The target is UPF0473 protein B5E75_05090, from Bacillota.

Target sequence: MDVNKIKVIDDDGNELEFDVLFTFDSEDTGKKYVLYYDADDEDAQVYSSIYDDEGNLYPIETPDEWDMIEEVFNSFMAEDEE

Starting nanobody, numbered sequentially along the chain: QLQLVESGGGLVQAGGSLRLSCTASGFARIMGWFRQGPGKEREFVASIRSSDGSTYYADSVKGRFTISRDNAKNTLYLQMNSLKSEDTAVYYCAATNSLNYLYPDRESFYQYWGKGTRVTVSS

Predicted starting complex, target first:
């Protein structure tokens, strides 16, 4: 995913726009992941979804995937501190 | 989209016990309970992290409430013992998959919310 922003549909059908933090591919799962945040959110929380080449987002449904994503995220954040 | 459905609320006498349940439609990294008493702002009760089972409690419920989770069923529990009249509230299940979860006691941390279950503690 090369765009700086993504769009997410909330439970009420409203379209929300988030900034992309980064993406990565996993050889273990064969899936592509995007990490994103709301630049307007004071807490700057970071979320993640599976994405496809058409920009569709899918939920991450397994604990093992979430553990992997957390490790990638923490490594990304540690590199930024150096 | 993750959906959360609470159950187990009701009327209970002070000193009694009640167990709340929350069934989630899918996996969430962090789940927790908030409550809103009459005329009050919604406040944090407890949270649990799925990866290591670590828990956080509001000071007002420490030692009386126990949060737990059955990962196989995507179900969150709140065991409430030694109930007091100030525990009367609507209890909300909440969940988030936020990766930077430094503030588990903030409402803004949680992405998904149930509709709540009412607990009334009578004297």
């Amino acid at each position: 995913m090369d765009v700086n922003k993504i769009k997410v549909i909330d439970d009420d059908g409203n379209e929300l726009e988030f900034d992309v933090l980064f993406t990565f591919d996993s050889e273990d799962t064969g899936k592509k992941y995007v990490l994103y945040y709301d630049a307007d959110d004071e807490d700057a929380q970071v979320y993640s979804s599976i994405y496809d080449d058409e920009g569709n987002l899918y939920p991450i449904e397994t604990p093992d995937e979430w553990d992997m994503i957390e490790e990638v995220f923490n490594s990304f954040m540690a590199e930024d501190e150096e | 989209q993750l959906q959360l459905v609470e159950s187990g609320g009701g009327l209970v006498q002070a000193g009694g016990s009640l167990r709340l349940s929350c069934t989630a439609s899918g996996f969430a990294r962090i789940m927790g309970w908030f409550r809103q008493g009459p005329g009050k702002e919604r406040e944090f009760v407890a949270s649990i992290r799925s990866s290591d089972g670590s828990t956080y409690y509001a000071d007002s419920v420490k030692g009386r409430f126990t949060i737990s989770r059955d990962n196989a069923k995507n179900t969150l529990y709140l065991q409430m013992n030694s109930l007091k009249s100030e525990d009367t509230a609507v209890y909300y299940c909440a969940a988030t998959n936020s990766l930077n979860y430094l503030y588990p006691d903030r409402e803004s941390f949680y992405q998904y919310w149930g509709k709540g279950t009412r607990v009334t503690v009578s004297s």

All structures and binding effects described here are computer predictions rather than measurements.

The first trial, P104Y, is predicted to bind more weakly than the starting design. Neither the binder's Pro104 nor the tyrosine keeps a steady contact with the target, but binder Asn100 loses touch with target Phe73. Proline restricts the backbone, so it may help indirectly by shaping the long CDR3 loop. The starting design remains the parent sequence.

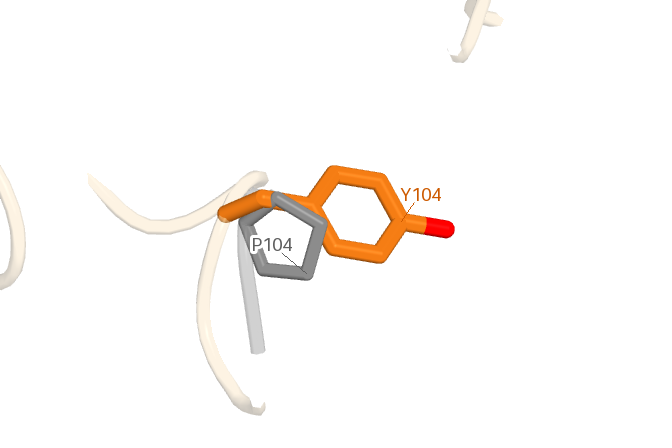
P104Y has no target residue near enough to draw; close-ups show the old side chain in gray, the new one in orange and any target residues in blue. Dashes in these pictures mark polar contacts in a single prediction; the discussion ignores those that don't recur across predictions.

R49K leaves predicted affinity about the same. The binder's Arg49 forms a salt bridge with Glu70 on a target helix, and lysine makes the same pairing. Either positive side chain seems adequate here, and with nothing gained, arginine stays.

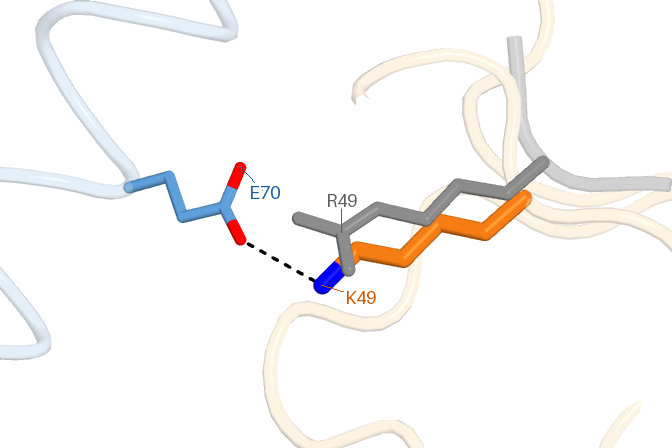
R49K is shown with target Glu70.

With L99Y, predicted affinity falls sharply. The binder's Leu99 nestles among target Leu35, Val46, Trp66, Ile69, Glu70 and Phe73, and its backbone hydrogen-bonds to that of Val46. With tyrosine, the nanobody can no longer be placed reliably on the target, so there are no new contacts to inspect. This mostly hydrophobic pocket probably has trouble accepting a larger, rigid ring.

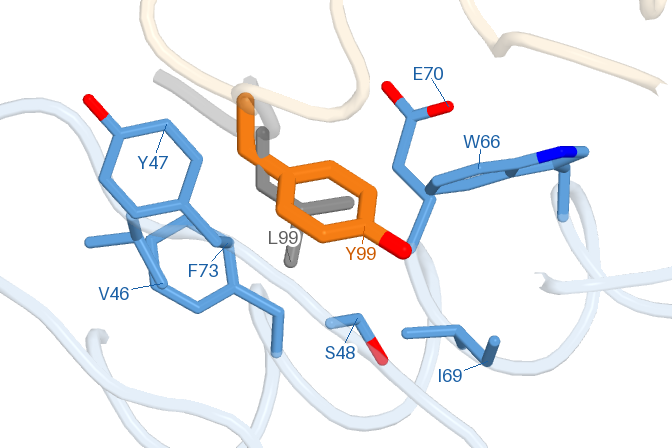
L99Y is shown among target Val46, Trp66, Ile69, Glu70 and Phe73.

F27M is predicted to bind more tightly. In the binder's CDR1 loop, Phe27 rests against target Pro63 and Trp66. Methionine lies along target Glu61, Thr62 and Pro63, while its backbone forms a hydrogen bond to Trp66. Nearby, binder Arg29 adds close contact with target Glu70, and binder Ser51 settles against target Trp66 and Asp67.

A flexible, unbranched chain may follow this loop-to-helix junction better than a ring does, letting its neighbours approach the helix. The predicted gain comes even though target Asp43 loses its salt bridge with binder Arg106 and its hydrogen bond with binder Ser108. F27M joins the parent sequence.

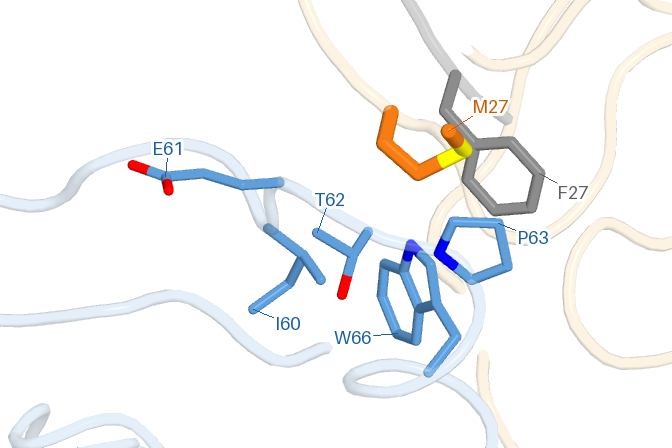
F27M is shown beside target Glu61, Thr62, Pro63 and Trp66.

N97F is expected to hurt. The binder's Asn97 touches target Trp66, and phenylalanine keeps that contact while also reaching target Tyr47 and Pro59. Meanwhile, binder Phe109 loses the contact it has with target Asp43 in the parent sequence. The extra bulk may shift CDR3, so that touching more of the target fails to produce a better fit. Asn97 is retained.

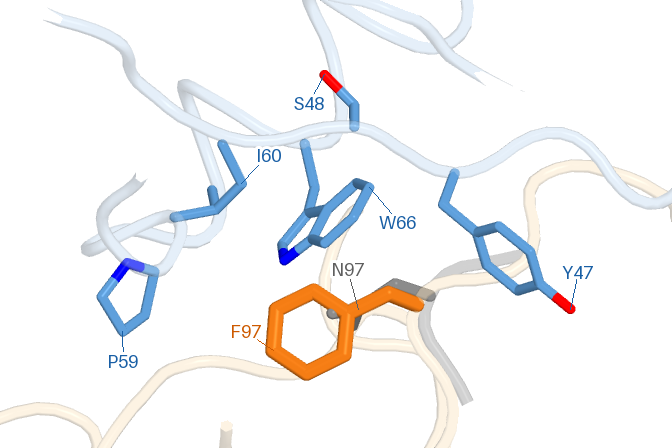
N97F is shown with target Tyr47, Pro59 and Trp66.

F109Y makes essentially no difference to predicted binding. The binder's Phe109 lies against Asp43 and Gln45 in a target loop, whereas tyrosine contacts only Asp43. The added hydroxyl gains no hydrogen bond to these polar residues, which may be why it offers no advantage. The swap is not carried forward.

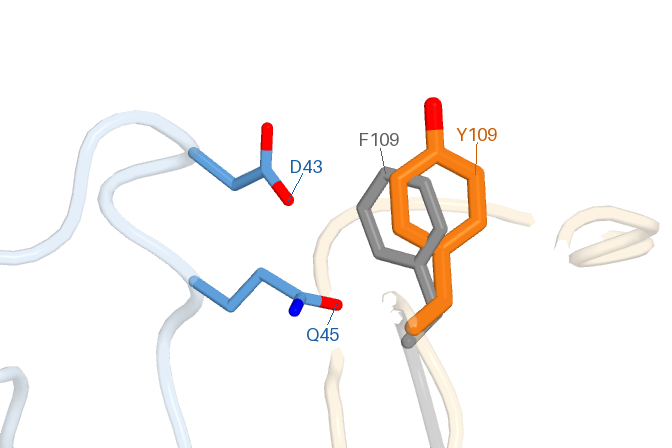
F109Y is shown next to target Asp43 and Gln45.

M27Y brings a predicted loss. Tyrosine contacts target Pro63 and Trp66, as the original phenylalanine does, and gives up methionine's reach to Glu61 and Thr62 along with the backbone hydrogen bond. The packing of binder Arg29 and Ser51 against the target helix also disappears, although binder Ser108 regains its hydrogen bond to target Asp43. Both aromatic residues give much the same arrangement, supporting the idea that a ring fits less well here. Met27 stays.

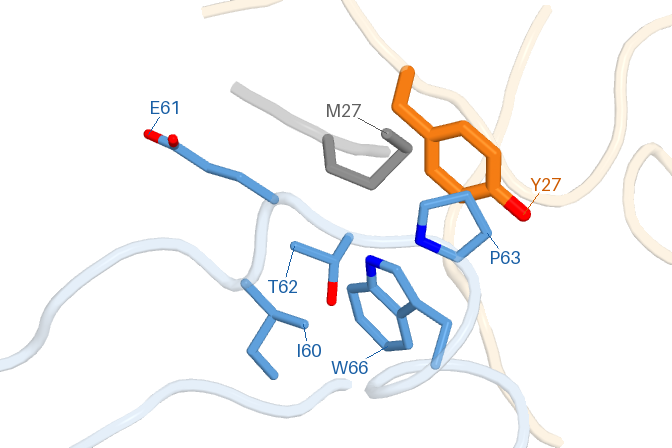
M27Y is shown beside target Glu61, Thr62, Pro63 and Trp66.

L99F is predicted to bind far more weakly. Where the binder's leucine fills the pocket between target Leu35, Val46 and the helix, phenylalanine yields no dependable bound structure. Since it shares tyrosine's ring but lacks the hydroxyl, polarity alone cannot account for both results. Size and shape are the likelier problem, and leucine is kept.

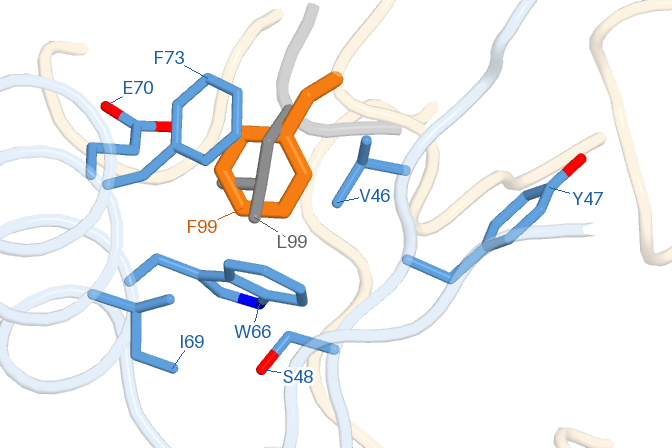
L99F is shown among target Val46, Trp66, Ile69, Glu70 and Phe73.

S98P causes a large predicted loss. The binder's Ser98 hydrogen-bonds to target Gln45 and sits against both Gln45 and Tyr47, while the proline variant has no trustworthy placement. Proline removes the hydroxyl and the backbone NH, and it constrains the chain right beside binder Leu99. Any of these could matter, and this rejected swap cannot separate them.

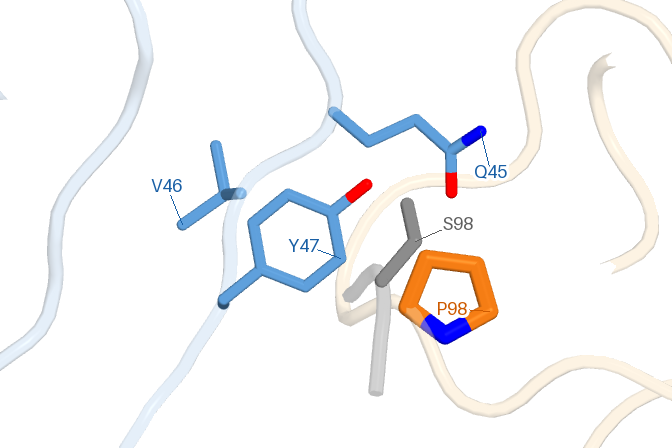
S98P is shown with target Gln45, Val46 and Tyr47.

With F109L, predicted affinity rises. Leucine keeps phenylalanine's contact with target Gln45 but no longer touches Asp43, which recovers its salt bridge with binder Arg106. A plausible reading is that the smaller side chain leaves room for the charged pair while still covering Gln45. The parent sequence now carries F27M+F109L.

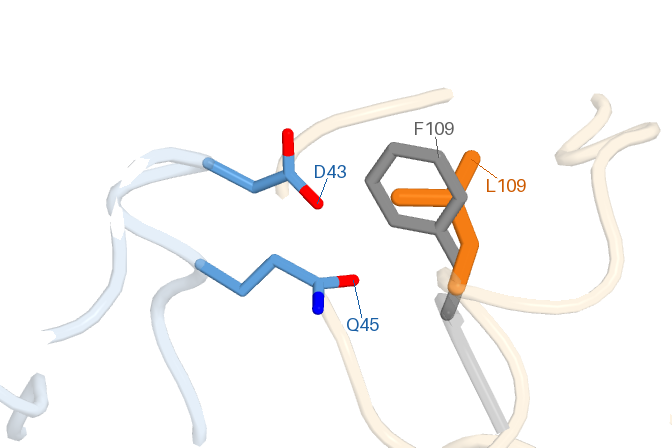
F109L is shown next to target Asp43 and Gln45.

L109N is predicted to bind more weakly. Asparagine replaces leucine's packing against target Gln45 with a hydrogen bond, and the salt bridge from binder Arg106 to target Asp43 is lost. Added contacts from binder Asn71 to target Pro63, and from binder Asn100 to target Val46 and Phe73, do not compensate. A hydrogen bond that must compete with water may be worth less than what it replaces. Leu109 remains.

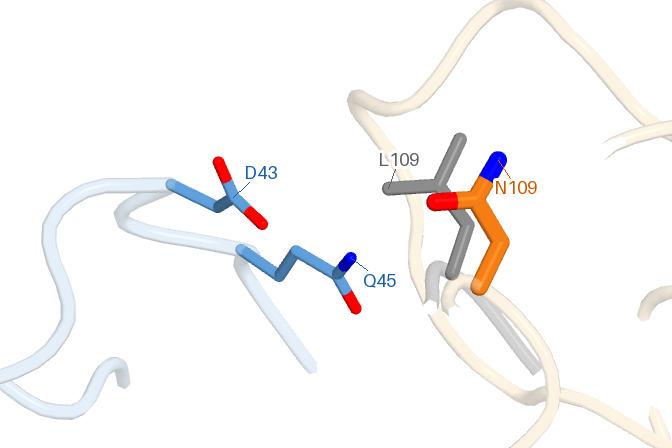
L109N is shown with target Asp43 and Gln45.

R29F is expected to hurt badly. The binder's Arg29 lies against target Trp66 and Glu70 and forms a salt bridge with the latter. Phenylalanine touches the same residues but cannot pair with the charge. Elsewhere, binder Arg49 picks up a salt bridge to Glu70, and binder Met27 and Asn71 gain contacts with target Trp66 and Pro63, respectively. Losing the charge at position 29 may contribute to the outcome, and the swap is dropped.

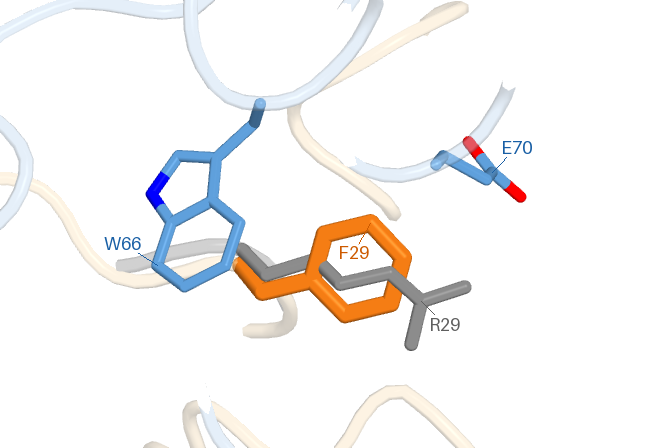
R29F is shown against target Trp66 and Glu70.

Predicted affinity falls steeply with N97W. The binder's small Asn97 fits beside target Trp66, but with tryptophan no convincing complex emerges. Taken with the milder predicted loss for phenylalanine, this suggests limited room, with the penalty growing as the ring gets larger. The parent sequence is unchanged.

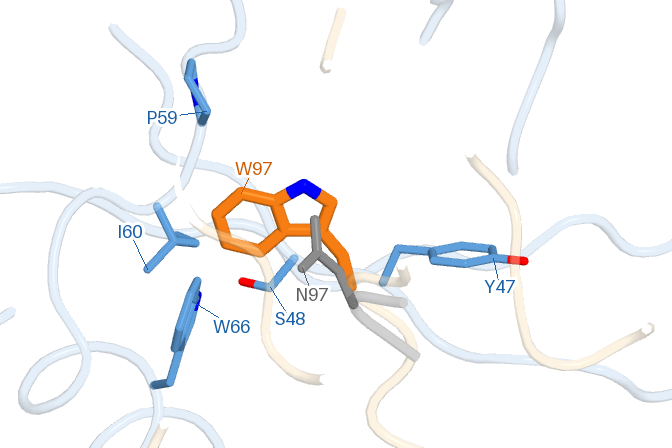
N97W is shown with target Tyr47, Pro59 and Trp66.

S51R is predicted to bind much more weakly. In the parent sequence, binder Ser51 touches target Trp66 and Asp67 and hydrogen-bonds to Glu70. Arginine forms salt bridges with Asp67 and Glu70 but loses the Trp66 contact. Although the charges match, the long side chain may crowd a spot where serine allows a close approach, or compete with binder Arg29 for Glu70. Serine stays.

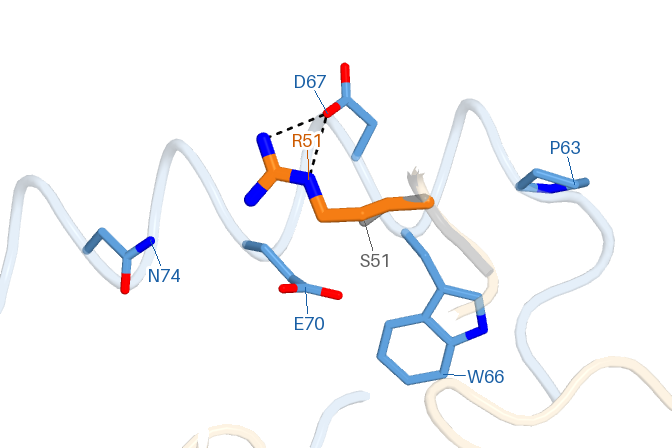
S51R is shown near target Trp66, Asp67 and Glu70.

R29K gives a large predicted loss. Lysine retains arginine's contacts with target Trp66 and Glu70, including the salt bridge, and binder Asn100 gains a contact with target Val46. The contacts therefore do not explain the result. Since phenylalanine also fares poorly, position 29 may need arginine's combination of charge, reach and a flat guanidinium group. Arg29 is kept.

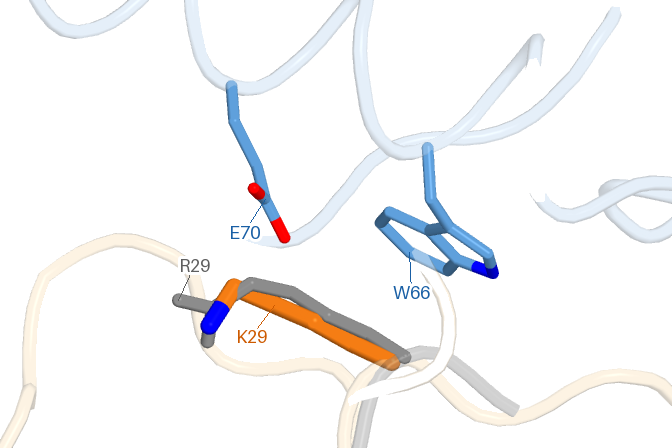
R29K is shown against target Trp66 and Glu70.

A28K is expected to hurt severely. The binder's Ala28 only grazes target Trp66, and lysine makes no lasting target contact, so the contacts offer little explanation. A long, charged residue between binder Met27 and Arg29 might disturb the loop that positions them. The swap is discarded.

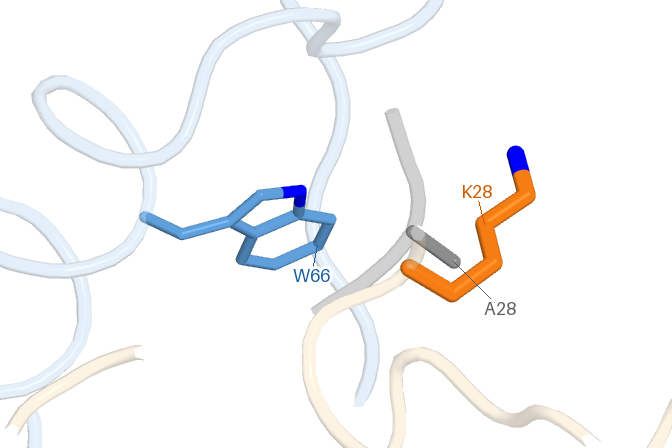
A28K is shown with target Trp66.

The best design overall is F27M+F109L. It is predicted to bind more tightly than the starting nanobody, with moderate confidence in its modelled interface.

Final sequence: QLQLVESGGGLVQAGGSLRLSCTASGMARIMGWFRQGPGKEREFVASIRSSDGSTYYADSVKGRFTISRDNAKNTLYLQMNSLKSEDTAVYYCAATNSLNYLYPDRESLYQYWGKGTRVTVSS

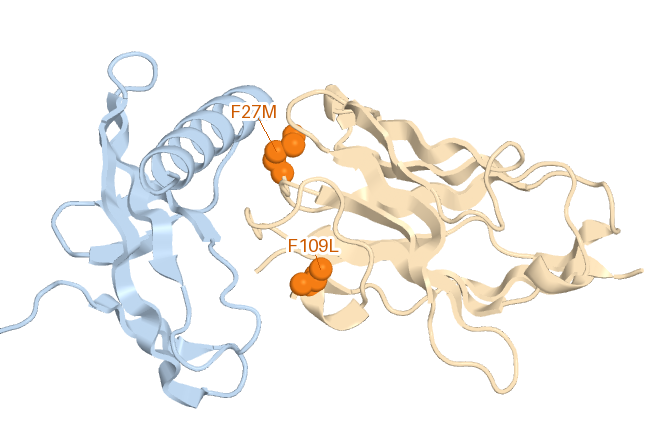
The final complex is shown with the target in pale blue, the binder in pale orange and the F27M+F109L side chains as orange spheres.

For this target, the predictions favor a binder anchored by Leu99 in the hydrophobic pocket lined by target Leu35, Val46, Trp66, Ile69 and Phe73. Small polar binder residues flank that anchor: Asn97 beside target Trp66, Ser98 bonding to target Gln45, and Asn100, itself untested, bonding to the backbone of target Ala44 and Val46.

Along the target's Trp66 and Glu70 helix and the loop leading into it, the preferred binder residues are a flexible Met27, a small Ala28, arginine specifically at 29 and a compact Ser51. At binder position 109, leucine does best, covering target Gln45 while binder Arg106 pairs with target Asp43.

The predictions argue against aromatic rings at binder positions 27, 29, 97 and 99, long positive side chains at 28 and 51, lysine at 29, proline at 98, asparagine at 109 and tyrosine in place of Pro104. Overall, they appear to favor side chains of the right size and shape over those that simply add contacts or salt bridges.